A tryptophan at the end of a helix, with a leucine and an alanine just after it, gives this site its character: a greasy patch ringed by acidic side chains. It belongs to the enamine deaminase RidA from Rhodobacterales, a member of a family that clears reactive enamine intermediates. The binder is an antibody Fv, with a heavy chain (HC) and a light chain (LC). Everything said here about structure and binding is computed; none of it has been measured.

Target sequence: MITRHIQGKIHHRIVEHGDTVYIGGLVATDKTKDMKGQAQEIFGKLEELLAQAGTSKEKLLQVMIYSAAFDQKDAFNEAWCEWLAPETFPVRAYIGGAELSPGTLVEVVTVASK

Starting design, HC then LC: VH: QVQLQHSGGGLEQPGGSLRISCAASGFTFSLNSSSWVRQAPGKGLQWVSTIVESSGTTHYADSVRGRFTVSRDTSKNMVYLQMNSLRVEDTALYYCVKQRAIYHFWGQGTLVTVSS VL: DIQMTQSPATLSVSPGETVTLSCRASQSTMMFLAWYRHKAGQAPMILVSGITKRASGAPARFSGSGYGTEFTLTITSLQSEDFAVYYCLQSLLFPWTFGQGTKVEVK

This is the structural model for those sequences.
Amino acid sequence: MITRHIQGKIHHRIVEHGDTVYIGGLVATDKTKDMKGQAQEIFGKLEELLAQAGTSKEKLLQVMIYSAAFDQKDAFNEAWCEWLAPETFPVRAYIGGAELSPGTLVEVVTVASK
Amino acid sequence: QVQLQHSGGGLEQPGGSLRISCAASGFTFSLNSSSWVRQAPGKGLQWVSTIVESSGTTHYADSVRGRFTVSRDTSKNMVYLQMNSLRVEDTALYYCVKQRAIYHFWGQGTLVTVSS
Amino acid sequence: DIQMTQSPATLSVSPGETVTLSCRASQSTMMFLAWYRHKAGQAPMILVSGITKRASGAPARFSGSGYGTEFTLTITSLQSEDFAVYYCLQSLLFPWTFGQGTKVEVK
Repeated sequence: MITRHIQGKIHHRIVEHGDTVYIGGLVATDKTKDMKGQAQEIFGKLEELLAQAGTSKEKLLQVMIYSAAFDQKDAFNEAWCEWLAPETFPVRAYIGGAELSPGTLVEVVTVASK
Repeated sequence: QVQLQHSGGGLEQPGGSLRISCAASGFTFSLNSSSWVRQAPGKGLQWVSTIVESSGTTHYADSVRGRFTVSRDTSKNMVYLQMNSLRVEDTALYYCVKQRAIYHFWGQGTLVTVSS
Repeated sequence: DIQMTQSPATLSVSPGETVTLSCRASQSTMMFLAWYRHKAGQAPMILVSGITKRASGAPARFSGSGYGTEFTLTITSLQSEDFAVYYCLQSLLFPWTFGQGTKVEVK
């Protein structure tokens, strides 16, 4: 069974299929923040969406990270490690060189379990 | 303010059993894991066991595997360590340690003495 | 397993001095490196977590630095309560491992 939540113009923010939750790309609203600040804002938004889907960051399965610059990976990882414990890390990829909208340093796409 | 309250401990003979516990309070966020760390007299700090709060998965140091069991009661924010087949070298001050990402919270410890 | 090696084993210093303690990991710990002060008869006190984040309640004279596998704890203007044993801890992988400790003692 597929359930869709939070409809936008060309996508839904949350799609559920069975016990699996798919959360669309998230970016920071405040484009003046550095990589760590944008990541922290994204993680706050993600926690809110996970809670709405009845789950939490401890049940992340996969996180894809699209970044404007690979050399900012360490700054992203600071926010990441301040946010998650190692025993609950999902599978993950950090991809640099993404052309994102002006001011956006990073975009995160997430799959979680219920 | 996160507070960790130990209970249990005491004196036991080799081959005996004890159960120690730790209650957590003063927080509004989930904790990721609960761990036991011990320090024997004159020795450094040694990790003993961990239970992952979300999954219940357990991990043990080789020196205690098969003898100690870590468990939790999530509704009471409790973690327990059941210590069976105790040995003299298990004599130590046992600390509970709770983790949220890079942040660690330590209790005051409880003494376990194993001697004949 | 990640092995943690501290140096020096013992450091003899006077109050008011600035000291630096070293910790080396056999492989990267990412951000999961912490420093503790341990006085006999007391619970270990966390000083730094996440390599550089001073813990709540830890005095401002403590600072951590490092990257990859090499880490340092710096104590500026050493106080009487700082004569103790210091441990680094990696908590990235099980088994969690502590360094063997550095004893800081009065000269």

Numbering runs straight along each chain as shown, so it will not match standard antibody schemes.

On the target, the tryptophan is Trp83, followed by Leu84 and Ala85. Around them lie Glu78, Cys81, Glu82, Pro86, Glu87 and Phe89, with Lys57, Glu58 and Lys59 on a nearby loop and Lys36 off to one side. In the starting model, HC Ala101 packs against Glu82, Trp83 and Leu84, while HC Asn32 hydrogen-bonds to Glu58 and touches Ala85. LC Phe32 packs against Cys81, Pro86 and Phe89, and LC Lys53 forms a salt bridge with Glu82. Each mutant below changes several residues of the running best at once.

## Mutant 1: HC V52G/S54D/I102H with LC F94V

Predicted consequence of HC V52G/S54D/I102H with LC F94V: much weaker binding. The running best stays as it is.

Before the change, HC Val52 in CDR-H2 packs on Glu87, HC Ser54 on Glu58 and HC Ile102 in CDR-H3 on Glu82, while LC Phe94 only grazes Glu87. The model finds no dependable placement for the mutant, so there are no new contacts to compare. One plausible contributor is V52G, since glycine has no side chain with which to replace valine's packing. With four mutations together, the blame can't be divided.

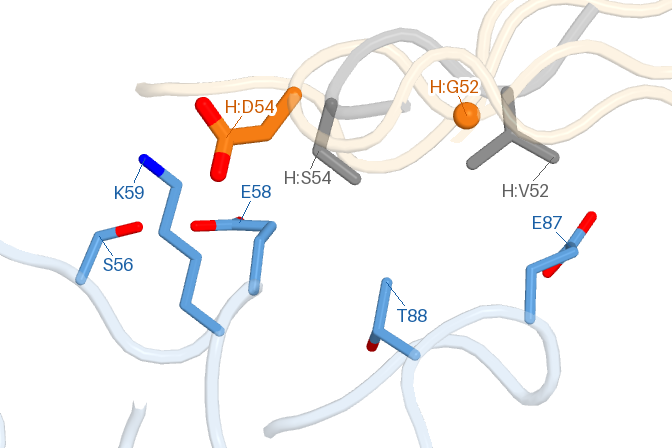
HC V52G and S54D near target residues Glu58, Lys59 and Glu87, with the old side chains in gray, the new ones in orange and the target's residues in blue. Here and below, any dashes link polar atoms that lie close in one sampled model; a bond that most other predictions lack is treated as absent in the text.

## Mutant 2: HC N32Q/R100K/I102F with LC L92G

The HC N32Q/R100K/I102F, LC L92G variant is set against the running best, and its predicted binding to the target is found to be far inferior. None of its mutations is kept.

HC Asn32 starts with its hydrogen bond to Glu58 and its packing on Ala85. HC Arg100 lies near Lys57, a pairing of like charges that R100K would not remove. HC Ile102 packs on Glu82, and LC Leu92 in CDR-L3 packs on Pro86. Again the mutant has no trustworthy modelled pose. L92G may contribute, because it deletes the side chain that covers Pro86, but the other three mutations could matter just as much.

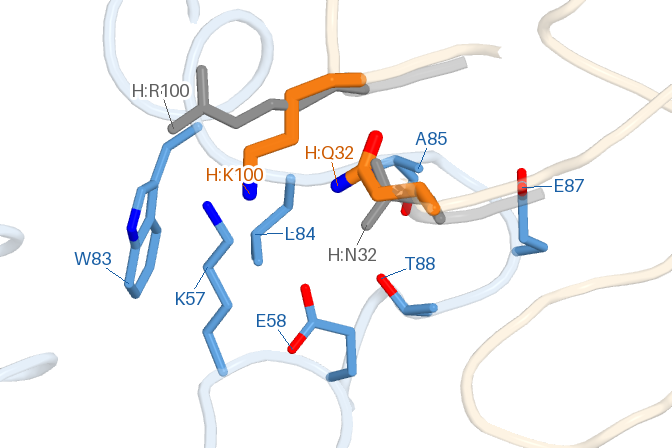
HC N32Q and R100K, laid onto the earlier design's pose, near target residues Lys57, Glu58 and Ala85.

## Mutant 3: HC N32Q/S54D with LC M31L/L92F

Versus the running best, HC N32Q/S54D with LC M31L/L92F is predicted to bind better. All four mutations carry forward.

The contacts change most at HC position 32. Gln32 keeps the hydrogen bond to Glu58, adds hydrogen bonds to the backbone of Trp83 and Ala85, and packs on Glu58, Leu84 and Ala85. HC Asp54 packs on Glu58 and Lys59, where serine touched only Glu58. In the light chain, Leu31 still packs on Glu78 and Cys81, and Phe92 still packs on Pro86. A likely factor is glutamine's extra length, which lets its amide reach more of the target than asparagine's did. The other three mutations may share the credit.

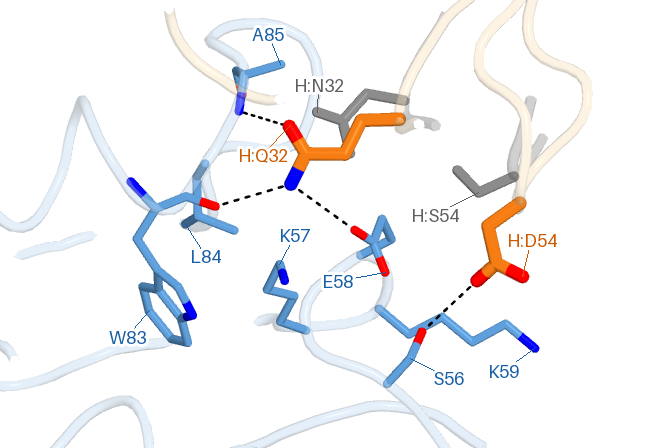
HC N32Q and S54D near target residues Glu58, Lys59, Trp83, Leu84 and Ala85.

## Mutant 4: HC T50E/D54W with LC L31D/F92Y

In the event of HC T50E/D54W with LC L31D/F92Y, affinity for the target will probably decrease sharply. The running best is unchanged.

HC Thr50 lightly touches Glu87, and HC Asp54 packs on Glu58 and Lys59. LC Leu31 rests on Glu78 and Cys81, and LC Phe92 on Pro86. The model can't place this mutant reliably. Charge offers a reasonable guess: T50E and L31D each put an acidic side chain where the old residue touched a glutamate. The bulky tryptophan and the added tyrosine hydroxyl remain possible culprits too.

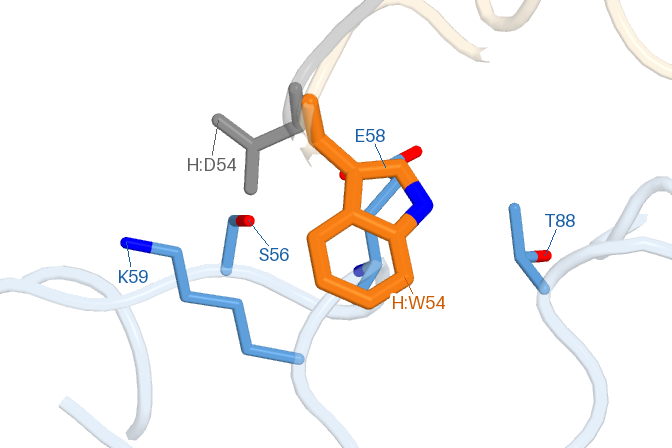
HC D54W, laid onto the earlier design's pose, near target residues Glu58 and Lys59.

## Mutant 5: HC A101K with LC L31R

The model suggests that HC A101K with LC L31R leaves affinity for the target much lower than before. Neither mutation is kept.

HC Ala101 is a small residue packed against Glu82, Trp83 and Leu84, and LC Leu31 covers Glu78 and Cys81. Both become long and positively charged. On charge alone, the neighboring glutamates might seem to welcome them, yet no convincing pose emerges. Perhaps size matters more here, since lysine needs far more room than alanine beside Trp83. The pair was tested together, so LC Arg31 could equally be responsible.

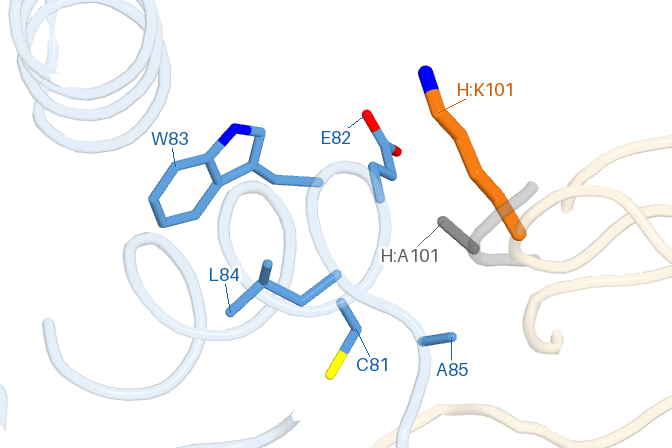
HC A101K near target residues Glu82, Trp83 and Leu84.

## Mutant 6: HC Q32W with LC F32Y

Predicted consequence of HC Q32W with LC F32Y: binding is greatly weakened. The running best holds.

The two positions share a number but sit on different chains. HC Gln32 hydrogen-bonds to Glu58 and to the backbone of Trp83 and Ala85. LC Phe32, in CDR-L1, packs on Cys81, Pro86 and Phe89. With no settled pose for the mutant, the fate of those contacts is unknown. Tryptophan is bulkier than glutamine and lacks its amide, so it is poorly suited to replace that hydrogen-bonding network. Whether the extra hydroxyl of LC Tyr32 also hurts can't be told from this mutant.

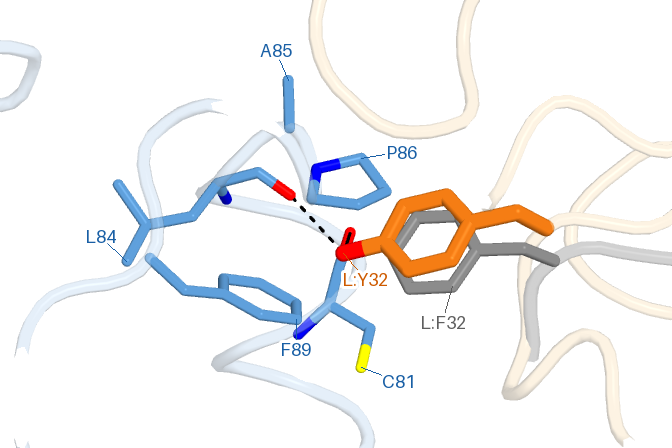
LC F32Y near target residues Cys81, Pro86 and Phe89.

## Mutant 7: HC Q32N with LC F92L

The HC Q32N, LC F92L variant is set against the running best, and its predicted binding is found to be inferior. Gln32 and Phe92 stay.

This mutant restores the starting residues at two positions. HC Asn32 retains the hydrogen bond to Glu58 and the packing on Ala85, but loses the hydrogen bonds to the backbone of Trp83 and Ala85 and the packing on Glu58 and Leu84. LC Leu92 still packs on Pro86, and HC Ile102 now packs on Cys81. Asparagine's shorter side chain probably explains the lost contacts. The result suggests that Gln32 and Phe92 together supply part of the earlier predicted gain, without showing how they share it.

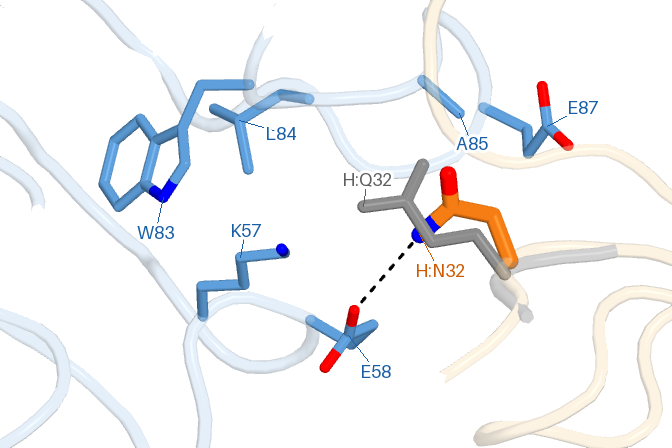
HC Q32N near target residues Glu58, Trp83, Leu84 and Ala85.

## Mutant 8: LC K53R/F94D

Versus the running best, LC K53R/F94D is predicted to bind far worse. Both mutations are dropped.

LC Lys53 in CDR-L2 forms a salt bridge with Glu82 while sitting close to the like-charged Lys36. LC Phe94 in CDR-L3 now packs on Glu87. K53R keeps the positive charge, whereas F94D replaces an aromatic ring with a negative charge facing a glutamate. Repulsion there is a sensible suspicion, but the model gives no firm pose to confirm it, and K53R is not cleared.

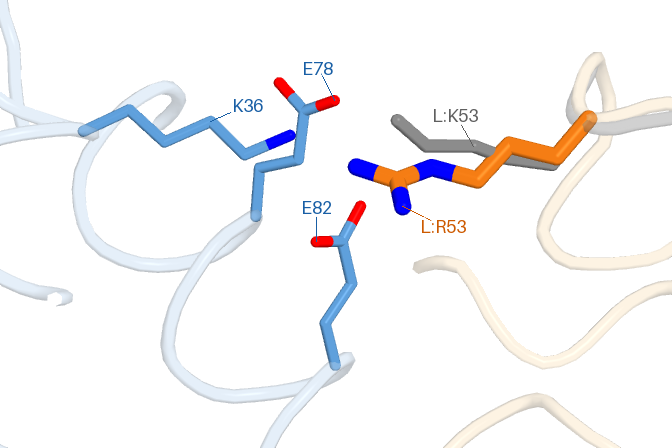
LC K53R, laid onto the earlier design's pose, near target residues Lys36 and Glu82.

## Mutant 9: HC S33A/Q99R

In the event of HC S33A/Q99R, affinity for the target will probably increase. Both mutations join the running best.

HC Ser33 hydrogen-bonds to Glu87; Ala33 gives that up and packs on the same residue instead. HC Gln99, in CDR-H3, makes only slight contact with Ala85, Pro86 and Glu87. Arg99 packs on Ala85 and Glu87 and forms a salt bridge with Glu87. Opposite charges meeting at Glu87 offer a natural explanation for the predicted gain, though the contribution of S33A is not separated out.

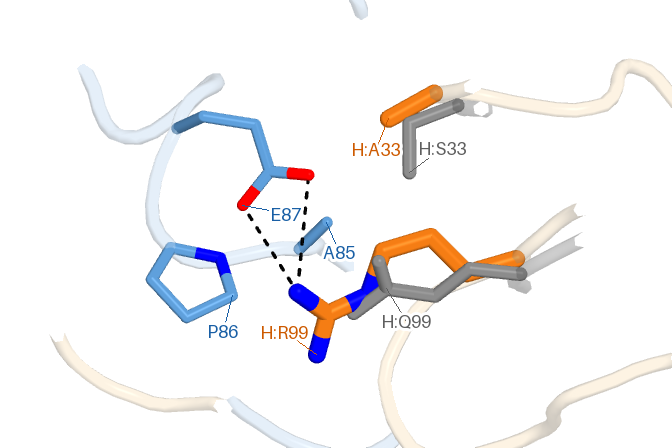
HC Q99R and S33A near target residues Ala85, Pro86 and Glu87.

## Mutant 10: HC S30G/A33E/D54S with LC F32L

The model suggests that HC S30G/A33E/D54S with LC F32L leaves affinity for the target far lower than before. The running best is untouched.

In the running best, HC Ser30 hydrogen-bonds to Glu58, HC Ala33 packs on Glu87, HC Asp54 packs on Glu58 and Lys59, and LC Phe32 covers Cys81, Pro86 and Phe89. The mutant yields no pose worth interpreting. A33E would put a negative charge beside Glu87, so repulsion may play a part. Losing Ser30's side chain or the ring of Phe32 could do harm as well.

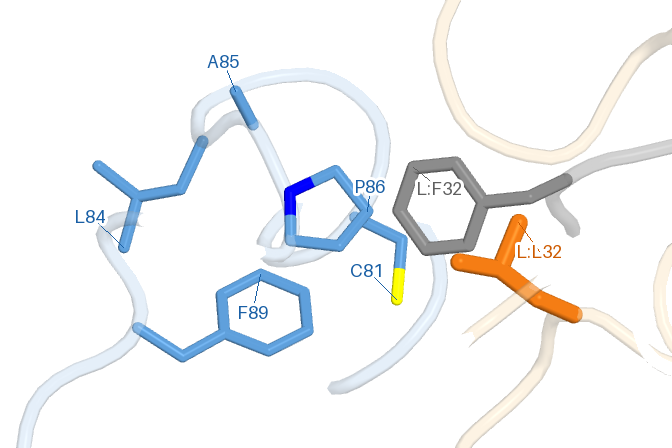
LC F32L near target residues Cys81, Pro86 and Phe89.

## Mutant 11: HC E53S/S55G

Predicted consequence of HC E53S/S55G: strengthened binding. Both mutations are carried forward.

Neither original residue has a lasting contact with the target. Ser53 now just brushes Glu58, and Gly55 makes no steady contact. Nearby, HC Asp54 loses its packing on Glu58 and Lys59, keeping only faint contact. The contact list therefore doesn't account for the improvement. Removing the negative charge of Glu53 from the neighborhood of Glu58 may help, but that is only a tentative inference, and S55G could matter too.

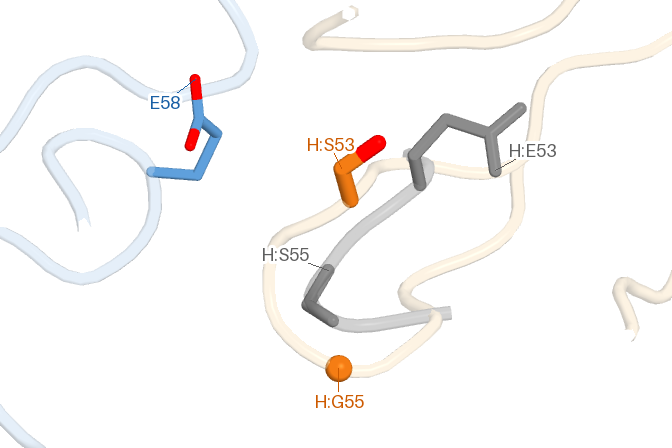
HC E53S and S55G near target residue Glu58.

## Mutant 12: HC R99K with LC F92W

The HC R99K, LC F92W variant is set against the running best, and its predicted binding is found to be far inferior. Arg99 and Phe92 remain.

The contacts look healthy. HC Lys99 keeps the packing on Ala85 and Glu87 and the salt bridge with Glu87. LC Trp92 still packs on Pro86 and adds Phe89. Nothing here explains so large a predicted loss. It is a useful caution: similar charge and even additional contact do not guarantee a better design.

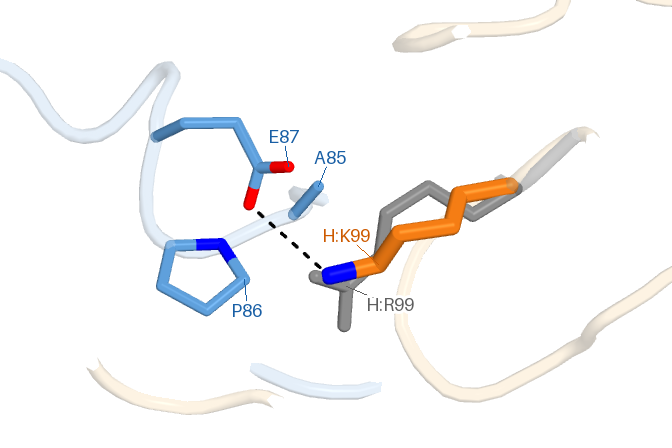
HC R99K near target residues Ala85, Pro86 and Glu87.

## Mutant 13: HC Y103R with LC F94Y

Versus the running best, HC Y103R with LC F94Y is predicted to bind worse. Neither mutation is retained.

HC Tyr103 touches Glu82 only lightly, and Arg103 has no steady contact at all. LC Tyr94 keeps Phe94's packing on Glu87 and gains a hydrogen bond to it. Meanwhile, HC Arg99 stops packing on Glu87. That loss may offset the new hydrogen bond, but the contacts don't show which mutation causes the decline.

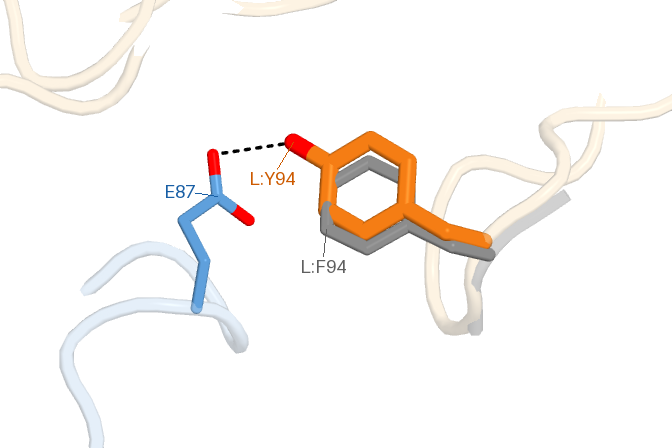
LC F94Y near target residue Glu87.

## Mutant 14: HC S53G/A101R

In the event of HC S53G/A101R, affinity for the target will probably decrease. Ser53 and Ala101 stay.

Gly53 loses the faint touch on Glu58. Arg101 still packs on Trp83 and hydrogen-bonds to the backbone of Glu82, but gives up alanine's packing on Glu82 and Leu84 and comes close to the like-charged Lys57. HC Gln32 loses its packing on Leu84 and its hydrogen bonds to the backbone of Trp83 and Ala85. HC Leu31 picks up a backbone hydrogen bond to Glu58 and packs on Glu58 and Lys59. The larger Arg101 may be disturbing its surroundings, at a cost these gains don't cover.

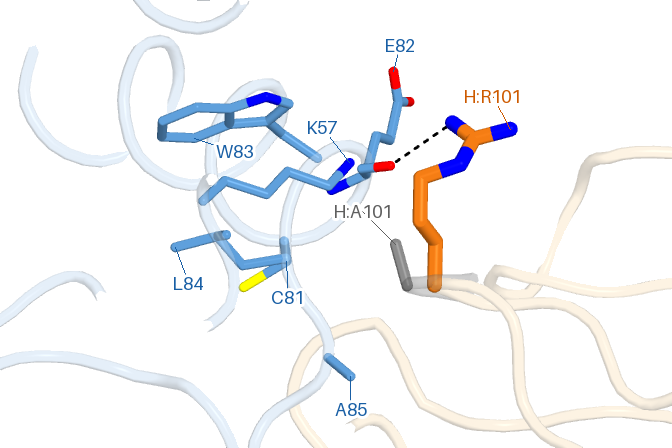
HC A101R near target residues Lys57, Glu82, Trp83 and Leu84.

## Mutant 15: HC Q32N/V52P/I102E with LC F32Y

The model suggests that HC Q32N/V52P/I102E with LC F32Y leaves affinity for the target lower than before. The running best stands.

HC Asn32 now has no steady contact, so all of Gln32's hydrogen bonds disappear. HC Pro52 keeps the packing on Glu87, and HC Glu102 touches Cys81 and Glu82 as lightly as Ile102 did. LC Tyr32 keeps Phe32's packing and adds hydrogen bonds to the backbone of Cys81 and Leu84. Elsewhere, HC Ala33 and Arg99 stop packing on Glu87, HC Asp54 gains packing on Thr88, and LC Lys53 is no longer close to Lys36. Losing Gln32's polar contacts probably weighs against the mutant, but four mutations are entangled.

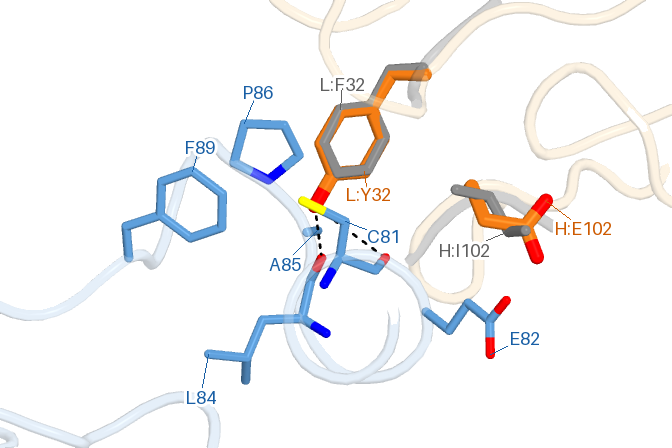
LC F32Y and HC I102E near target residues Cys81, Glu82, Leu84, Pro86 and Phe89.

## Mutant 16: HC A101E with LC K53R

Predicted consequence of HC A101E with LC K53R: weakened binding. Both mutations are set aside.

HC Glu101 gains a salt bridge with Lys57 and still packs on Glu82 and Trp83, but not on Leu84. LC Arg53 keeps the salt bridge with Glu82 and the nearness to Lys36, while losing its packing on Glu82. HC Gln32 again loses its hydrogen bonds to the backbone of Trp83 and Ala85 and its packing on Leu84. New packing by Gln32 on Thr88, HC Arg99 on Pro86 and LC Leu31 on Glu82 does not rescue the prediction. As glutamate is larger than alanine, crowding at position 101 is a fair inference.

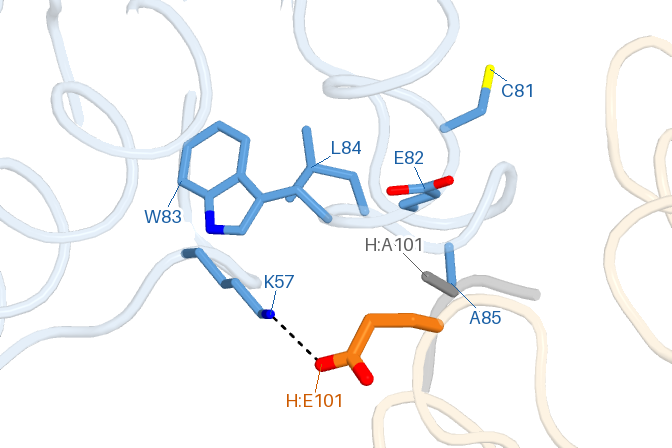
HC A101E near target residues Lys57, Glu82, Trp83 and Leu84.

## Mutant 17: HC D54W with LC F32S

The HC D54W, LC F32S variant is set against the running best, and its predicted binding is found to be far inferior. Neither mutation is accepted.

HC Asp54 makes only faint contact with Glu58 and Lys59, whereas LC Phe32 packs on Cys81, Pro86 and Phe89. No reliable pose is available for the mutant. F32S swaps a large aromatic ring for a small polar side chain, which would be expected to leave that greasy surface poorly covered. D54W may add to the damage.

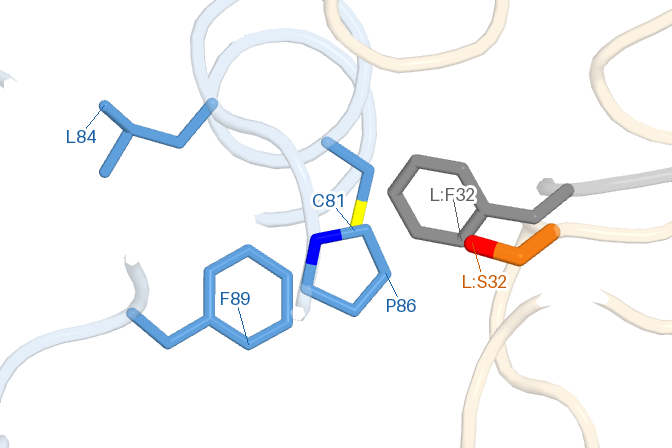
LC F32S near target residues Cys81, Pro86 and Phe89.

## The overall best

The overall best is mutant 11, which carries HC N32Q/S33A/E53S/S54D/S55G/Q99R and LC M31L/L92F. It is predicted to bind far better than the starting design, with a confidently modelled interface.

Final design, HC then LC: VH: QVQLQHSGGGLEQPGGSLRISCAASGFTFSLQASSWVRQAPGKGLQWVSTIVSDGGTTHYADSVRGRFTVSRDTSKNMVYLQMNSLRVEDTALYYCVKRRAIYHFWGQGTLVTVSS VL: DIQMTQSPATLSVSPGETVTLSCRASQSTMLFLAWYRHKAGQAPMILVSGITKRASGAPARFSGSGYGTEFTLTITSLQSEDFAVYYCLQSFLFPWTFGQGTKVEVK

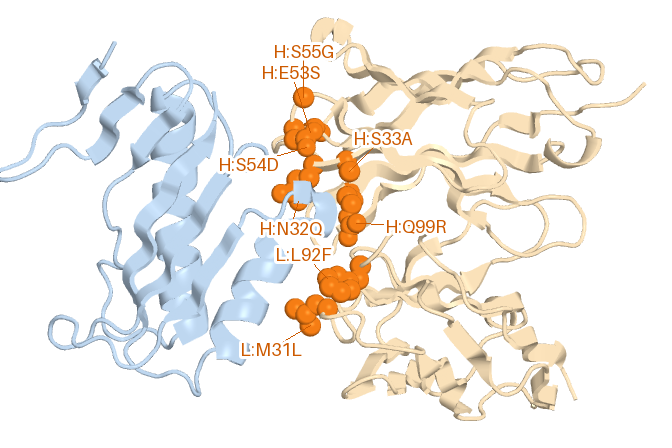
The whole final complex, with the target in pale blue, the binder in pale orange and the side chains that differ from the start as orange spheres.

## What this target wants from a binder

Every mutant combines at least two mutations, so these lessons describe what the predictions favor, not the proven effect of any one residue.

Around Trp83, they favor a small residue at HC 101 and a long, polar amide at HC 32. Ala101 packs closely, and lysine, arginine and glutamate all fare worse there in combination. Gln32 reaches Glu58 and the backbone of Trp83 and Ala85; designs with asparagine keep fewer of those contacts, and the tryptophan mutant fares much worse.

At Glu87, the favored set is Arg99 with small Ala33 and Val52 on HC, plus aromatic Phe94 on LC. Acidic residues facing this glutamate are best avoided. Lysine at HC 99 keeps the salt bridge, yet its mutant still falls far behind, so arginine is the safer choice.

Over Cys81, Pro86 and Phe89, the light chain wants greasy side chains: Leu31, Phe32 and Phe92. Charged replacements at 31 do badly, as do the mutants with tyrosine, leucine or serine at 32. LC Lys53 supplies the positive charge for Glu82, and arginine brings no predicted benefit in either of its pairings.

In CDR-H2, Ser53 and Gly55 are favored as a pair, for reasons the contacts leave open. Asp54 touches little in the final design, but tryptophan there accompanies a large predicted loss both times. The broad advice is to cover the greasy patch snugly, meet its glutamates with positive charge or neutral packing, and avoid bulk beside Trp83.